# Reading a nanobody interface on yeast TFIID subunit 14

The surface this nanobody covers on transcription initiation factor TFIID subunit 14, from Saccharomyces cerevisiae, combines a helical face, a short polar loop and an exposed β-strand edge. The binder's CDR3 pairs with the strand, while CDR2 and the framework meet the region around the loop.

Target sequence: SVKGSVDLEKLAFGLTKLNEDDLVGVVQMVTDNKTPEMNVTNNVEEGEFIIDLYSLPEGLLKSLWDYVKKNT

Starting nanobody: QVQLQESGGGLVQAGGSLRLSCAASERLDSDYSVGWFRQAPGREREFLAQISISDGRTYYAESVKDRTTISRDNAKNTVYLEMNNLNADDTGIYFCAAREAKFDGGFILRYYWGQGTQVTVSS

Modelled complex:
């Protein structure tokens, strides 16, 4: 449940608490930094966004964690 | 699967108020927030307000926060949107959406949309 310096369960919980505008920021950050190794589903037409947090590079995880801390 | 039914739309005079209802087909658990959005002709869907089911926290779009209230009736699975001091720019289709956000093997975000209710503001 920790990858690099980031506790993934705490990150996920924080992501669930973001308001609508800040959640758009998360989607943009993940999309802008997508690599083939990441397991991410972003199906806007179906209203679905799914991230396997363990599949994200450590740098992106830290950026997301900083973002969550700033906006929660 | 969660289904939502909006009601309360119609014709409203400028300067007046609206109160919309969003009834959920089942009780929403703590993983949900309910939001209101609107879409004017020829424009993209615009976020207005949201309320978290777990703790009742609200968040409003800056453009409407001074005249808008989102609330929830805990007993009825219903979320309300009130908006005062309406003008012609408020005309559009108003949608509610239930946003499910949870951690279950990954971070999962899903939206379930209502069909919308038309609000028309006469000047």
């Amino acid at each position: 449940s920790v990858k690099g310096s980031v506790d993934l369960e705490k990150l996920a919980f924080g992501l669930t608490k973001l308001n609508e505008d800040d959640l758009v920021g998360v989607v943009q950050m993940v999309t802008d930094n997508k690599t083939p190794e990441m397991n991410v589903t972003n199906n806007v037409e179906e209203g679905e966004f799914i991230i396997d947090l363990y599949s994200l590079p450590e740098g992106l995880l830290k950026s997301l964690w900083d973002y969550v801390k700033k906006n929660t | 699967q969660v289904q939502l039914q909006e009601s309360g739309g119609g014709l409203v005079q400028a300067g007046g108020s609206l109160r919309l209802s969003c009834a959920a087909s089942e009780r929403l658990d703590s993983d949900y927030s309910v939001g209101w959005f609107r879409q004017a002709p020829g424009r993209e869907r615009e976020f207005l307000a949201q309320i978290s089911i777990s703790d009742g926290r609200t968040y409003y779009a800056e453009s409407v926060k001074d005249r808008t209230t989102i609330s929830r009736d805990n007993a009825k699975n219903t979320v309300y949107l009130e908006m005062n001091n309406l003008n012609a720019d408020d005309t559009g289709i108003y949608f509610c959406a239930a946003r499910e956000a949870k951690f279950d093997g990954g971070f999962i975000l899903r939206y379930y949309w209502g069909q919308g209710t038309q609000v028309t503001v006469s000047s």

All structures and binding effects here are computed, and none has been tested experimentally. Numbering runs sequentially along each chain, without an antibody scheme. Mutations are always in the binder, and each variant is compared with the baseline, the best design so far.

## 1. G105→L/F107→W/R110→L

In CDR3, G105 grazes target D52, F107 nestles among target L15, T16, L23, I51 and L53, and R110 forms a salt bridge with target E48. Does this variant make the binder less sticky?

Prediction: Yes, far less sticky. No reliable pose emerges. Crowding by tryptophan or the loss of the charge pair could be responsible, but the mutations cannot be separated.

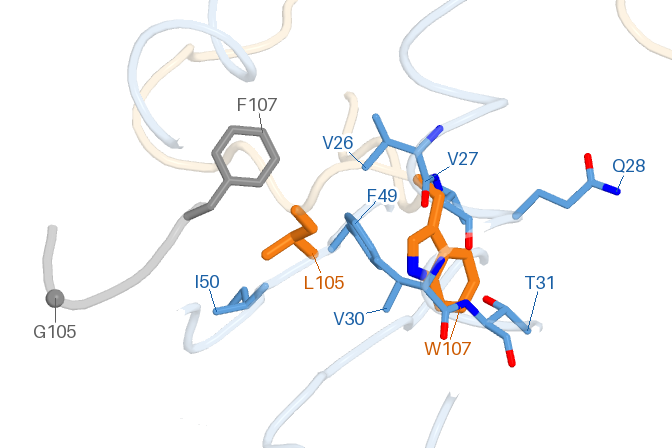
F107→W and G105→L laid onto the earlier pose near target V27, F49 and I50, with old side chains gray, new ones orange and target residues blue. Throughout, dashed lines are the polar contacts of just the one model drawn; a bond that most other predictions lack is treated as absent in the text.

## 2. F107→Y

Binder F107 fills that largely hydrophobic pocket, and its backbone hydrogen-bonds to target I51. What happens to binding with tyrosine here?

Prediction: It likely drops sharply. The model cannot place the binder with confidence. The pocket probably offers neither room nor a partner for the added hydroxyl.

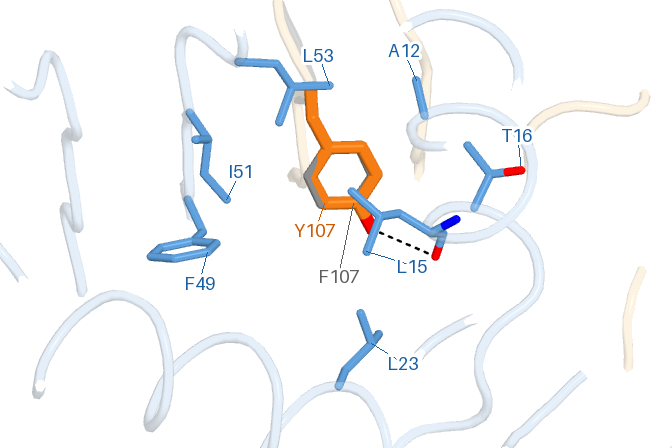
F107→Y among target L15, T16, L23, I51 and L53.

## 3. Y32→F

Y32, in CDR1, has no steady contact with the target. For binding, is Y32→F an upgrade or a downgrade?

Prediction: Neither; a sideways move. Phenylalanine also stays clear of the target, so the hydroxyl seems unimportant. The baseline keeps Y32.

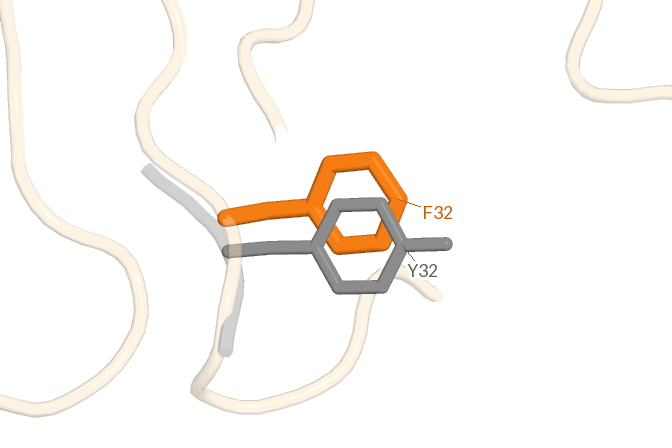
Y32→F, with no target residue near enough to draw.

## 4. I53→E

I53, in CDR2, likewise makes no lasting contact. Does a negative charge here leave the binder less sticky?

Prediction: No, about equally sticky. The glutamate finds no target partner, and the baseline is unchanged.

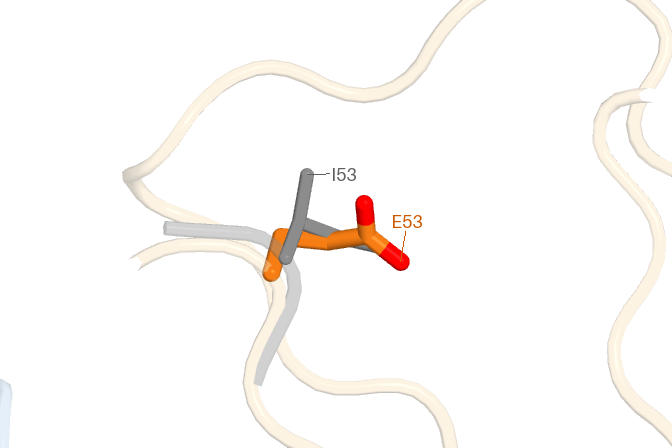
I53→E, with no target residue close by.

## 5. S52→A/F103→Y

S52 in CDR2 sits off the interface, while F103 in CDR3 rests against target A12. What happens to binding?

Prediction: It likely goes up. Binder Y103 keeps target A12 and also reaches target E9, while A52 makes no steady contact. A hydroxyl may suit this more polar end of the helix, though neither mutation is tested alone. Both enter the baseline.

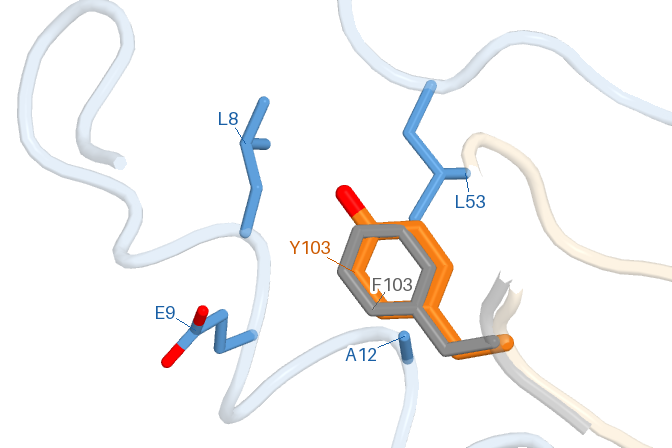
F103→Y beside target L8, E9, A12 and L53.

## 6. S54→T/Y59→Q/A101→N

In CDR2, S54 brushes target K17, and Y59 lies against target N19 and D21, hydrogen-bonding to the latter. A101 in CDR3 touches target T16. Is this variant an upgrade or a downgrade?

Prediction: A large downgrade. No dependable complex forms in the model. Losing the tyrosine ring is one plausible cause, but either other mutation may contribute.

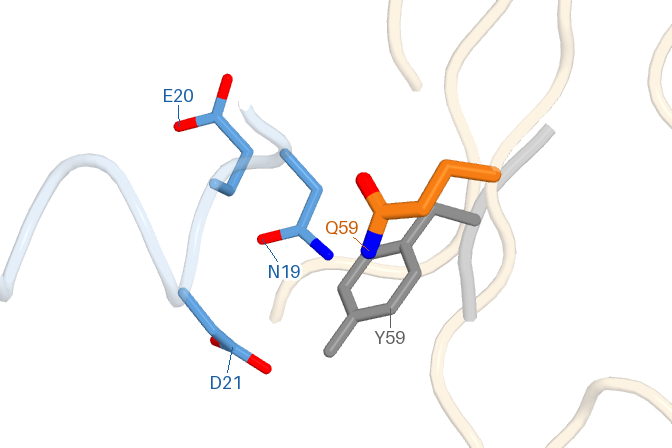
Y59→Q near target N19, E20 and D21.

## 7. Y111→N

Y111 in CDR3 leans on target E20 and hydrogen-bonds to it, while its backbone pairs with target G47. Does asparagine make the binder less sticky?

Prediction: Yes, much less sticky. Only the backbone bond survives. Asparagine is probably too short to reach the glutamate.

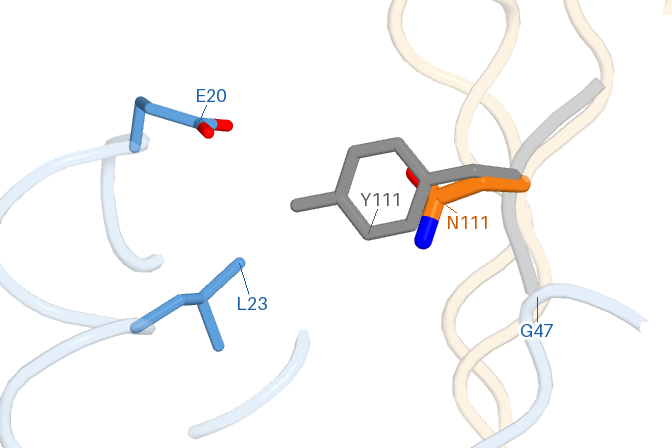
Y111→N near target E20, L23 and G47.

## 8. Y103→E/I108→T

Binder Y103 touches target E9 and A12, and I108 in CDR3 covers target I50. What happens to binding?

Prediction: It likely goes down. Binder E103 trades target E9 for F13 while keeping A12, and binder T108 still meets target I50. Repulsion from target E9 and poorer hydrophobic cover at target I50 are both plausible costs.

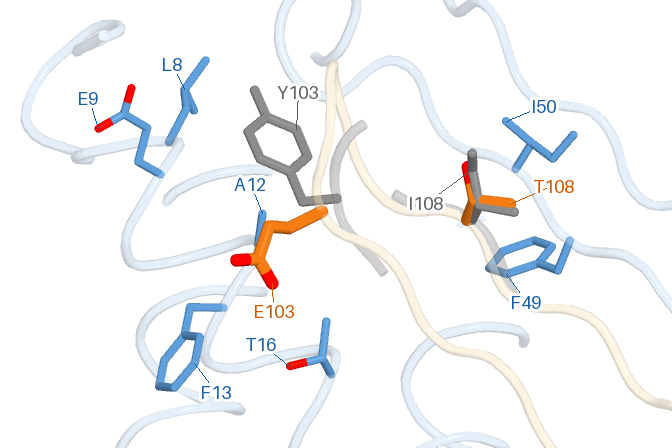
Y103→E and I108→T with target E9, A12, F13 and I50.

## 9. I53→E

Binder I53, still without a target partner, is mutated again, now beside A52. Is this an upgrade or a downgrade?

Prediction: Neither; binding stays about level. The glutamate again makes no steady contact and is not adopted.

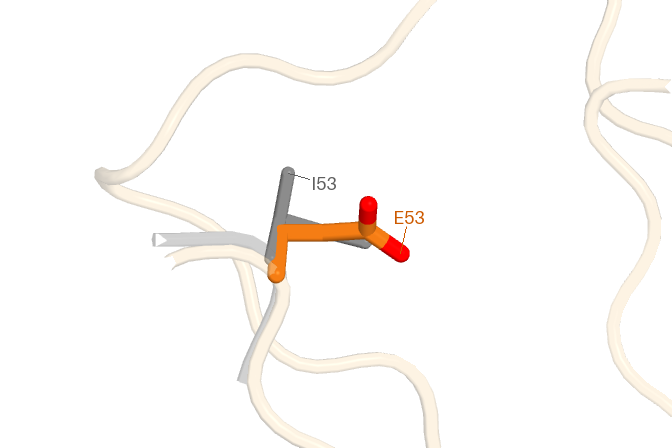
I53→E, with no target residue within drawing range.

## 10. L109→K/R110→L

L109 in CDR3 sits against target L23 and F49 and pairs with the F49 backbone. Binder R110 bridges to target E48. Does the binder become less sticky?

Prediction: Yes, by a wide margin. The pose becomes uncertain. The swap puts charge on a greasy patch and removes it beside an acid, so both mutations look mismatched.

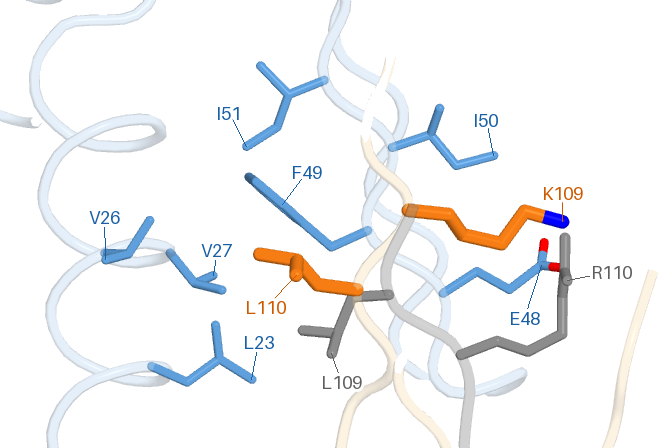
L109→K and R110→L near target L23, V27, E48 and F49.

## 11. Y111→H

Binder Y111 engages target E20 with its side chain and target G47 with its backbone. What happens to binding with histidine?

Prediction: It likely falls. Histidine keeps these contacts, but binder Y59 loses target D21, and binder Q50 no longer presses against target E20. The smaller ring may shift how the binder sits.

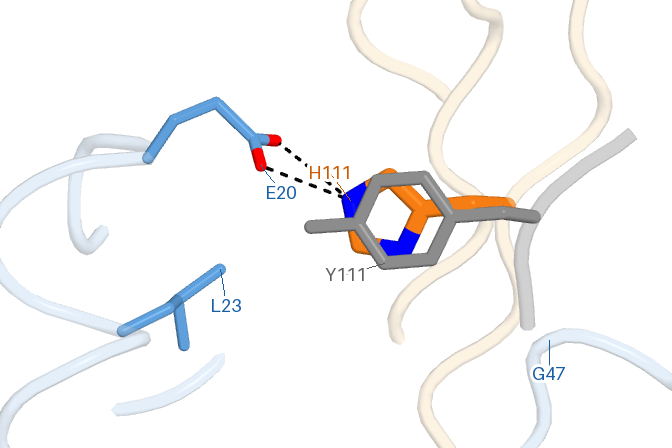
Y111→H beside target E20, L23 and G47.

## 12. A101→Q/L109→I

Binder A101 touches target T16, and binder L109 meets target L23 and F49. Is this pair an upgrade or a downgrade?

Prediction: A steep downgrade. Binder Q101 adds a hydrogen bond to the target T16 backbone and I109 keeps leucine's contacts, while framework F37 loses target E20. These contacts do not readily explain so large a drop.

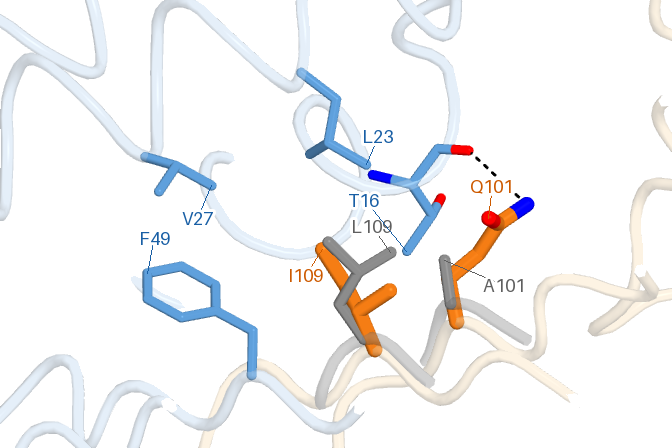
L109→I and A101→Q with target T16, L23, V27 and F49.

## 13. I53→E/D55→N/G106→K

I53 and D55 in CDR2 have no steady target contacts, and G106 in CDR3 just skims target I51. Does this variant make the binder less sticky?

Prediction: No, it becomes stickier. Binder K106 lies along target I50 and D52, while E53 and N55 stay off the interface. Binder Y103 loses target E9, and binder L109 loses target L23. Lysine's long chain and positive tip may suit its hydrophobic and acidic neighbors, although its effect is not isolated. All three mutations join the baseline.

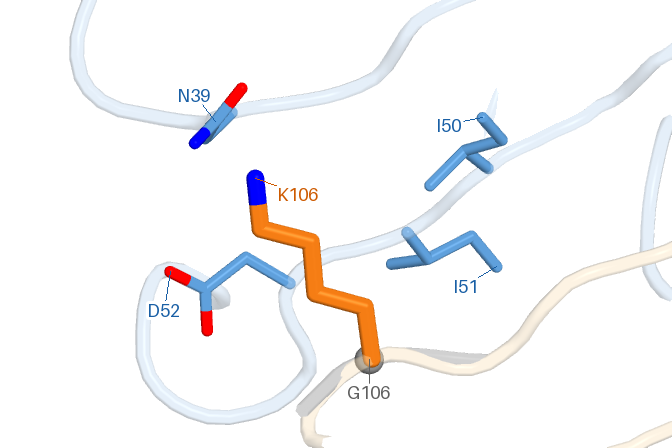
G106→K beside target N39, I50, I51 and D52.

## 14. S54→G/F107→L/Y111→K

Binder S54 grazes target K17, F107 occupies the hydrophobic pocket, and Y111 holds target E20. What happens to binding?

Prediction: It likely declines. Binder L107 keeps target L15 and I51 but loses T16 and L53, suggesting an underfilled pocket. Binder K111 forms a salt bridge with target E20, G54 makes no steady contact, and Y59 loosens against target D21. Each mutation's share is unclear.

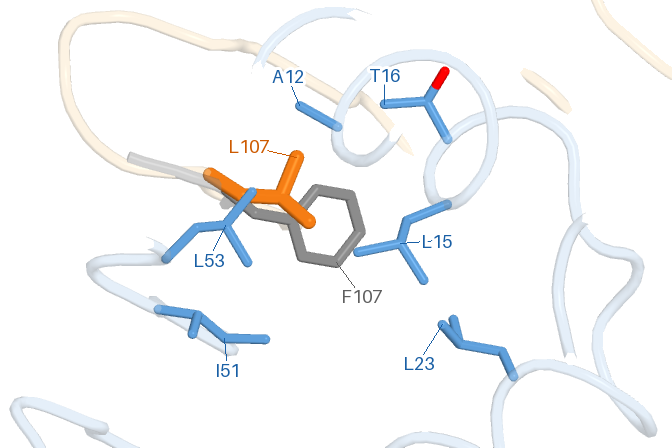
F107→L among target L15, T16, L23, I51 and L53.

## 15. Y103→F/L109→G

Binder Y103 rests on target A12, and binder L109 contacts target F49 through side chain and backbone. Is this an upgrade or a downgrade?

Prediction: A major downgrade. No trustworthy pose remains. Since the starting design docks with F103, glycine is the likelier cause: it removes a hydrophobic side chain and may loosen the paired strand.

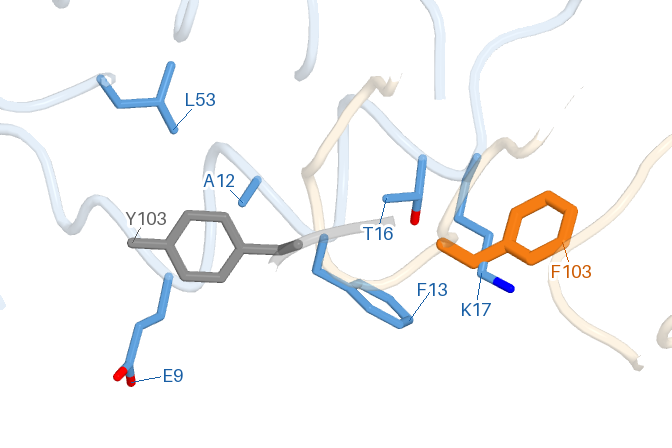
Y103→F laid onto the earlier pose near target E9, A12, F13 and T16.

## 16. Y59→I

Binder Y59 spans target N19 and D21, hydrogen-bonding to D21. Does isoleucine make the binder less sticky?

Prediction: Yes, far less. Binder I59 reaches only target N19, and binder Q50 loses its close fit against target N19 and E20. This polar patch seems to need tyrosine's reach and hydroxyl.

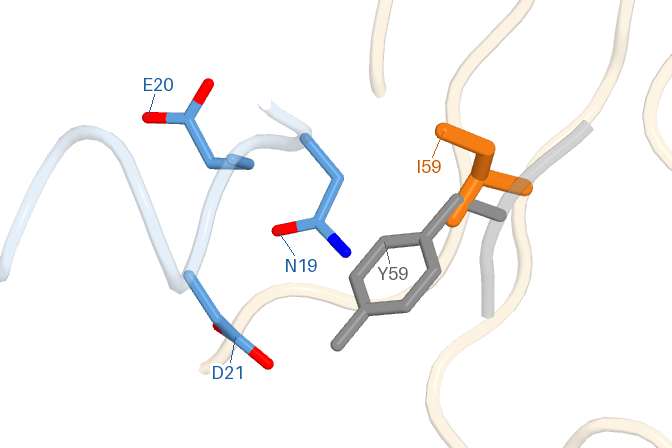
Y59→I near target N19, E20 and D21.

## 17. Y59→T/R110→D

Binder Y59 bonds to target D21, and binder R110 pairs with target E48. What happens to binding?

Prediction: It likely falls steeply. Binder T59 keeps only target N19, and D110 puts a negative charge next to target E48. Binder Q50 slackens against target E20, while Y111 gains contact with target V44 and G47. Short reach and charge repulsion probably both hurt.

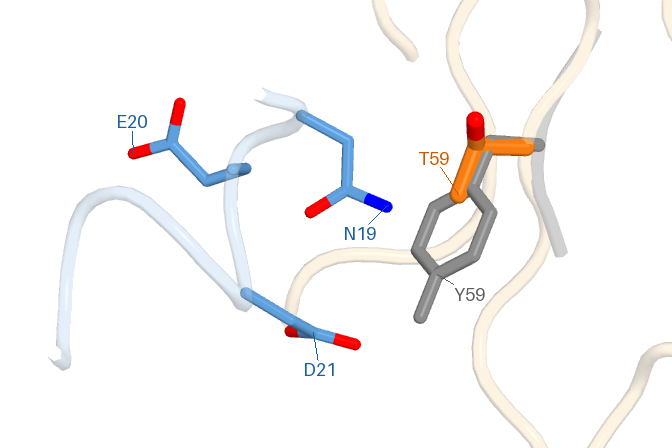
Y59→T near target N19, E20 and D21.

## 18. S33→T

S33 in CDR1 has no steady target contact. Is threonine an upgrade or a downgrade?

Prediction: An upgrade. Binder T33 stays off the target too. However, binder Q50 gains a hydrogen bond to target N19 while easing away from the E20 side chain, and binder L109 regains target L23. The effect appears indirect, perhaps through support of nearby loops. The baseline takes this mutation.

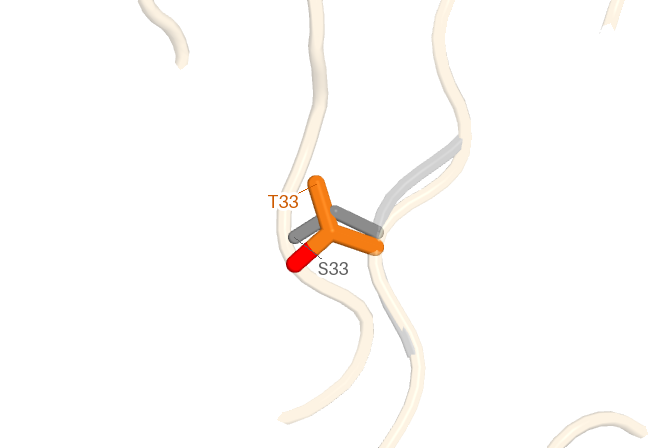
S33→T, with no target residue near enough to show.

## What this target wants

The best design carries S33→T/S52→A/I53→E/D55→N/F103→Y/G106→K and is predicted to bind far better than the starting nanobody.

Final sequence: QVQLQESGGGLVQAGGSLRLSCAASERLDSDYTVGWFRQAPGREREFLAQIAESNGRTYYAESVKDRTTISRDNAKNTVYLEMNNLNADDTGIYFCAAREAKYDGKFILRYYWGQGTQVTVSS

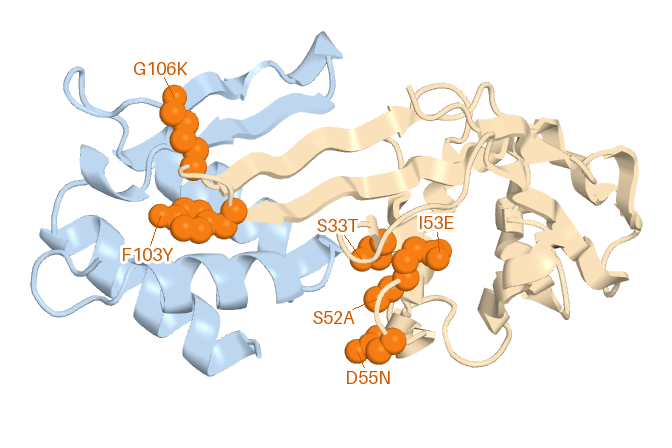
The final complex, with the target pale blue, the binder pale orange and side chains that differ from the start as orange spheres.

The predictions favor a CDR3 whose backbone at 107, 109 and 111 pairs with target I51, F49 and G47. Along it, the binder does best with phenylalanine at 107 for the hydrophobic pocket, isoleucine at 108 over target I50, leucine at 109 against target L23 and F49, and arginine at 110 opposite target E48.

Target E20 is the polar hub, surrounded by binder F37, F47, Q50, R99 and Y111. The models prefer tyrosine at binder 111 and at 59, where it reaches target D21. Binder Y103, K106 and a small A101 are also favored, though only on evidence from combined mutations, and T33 seems to help from outside the interface.

The predictions argue against a hydroxyl or extra bulk at binder 107, shorter side chains at 59 or 111, charge or glycine at 109, and acids facing target E9 or E48.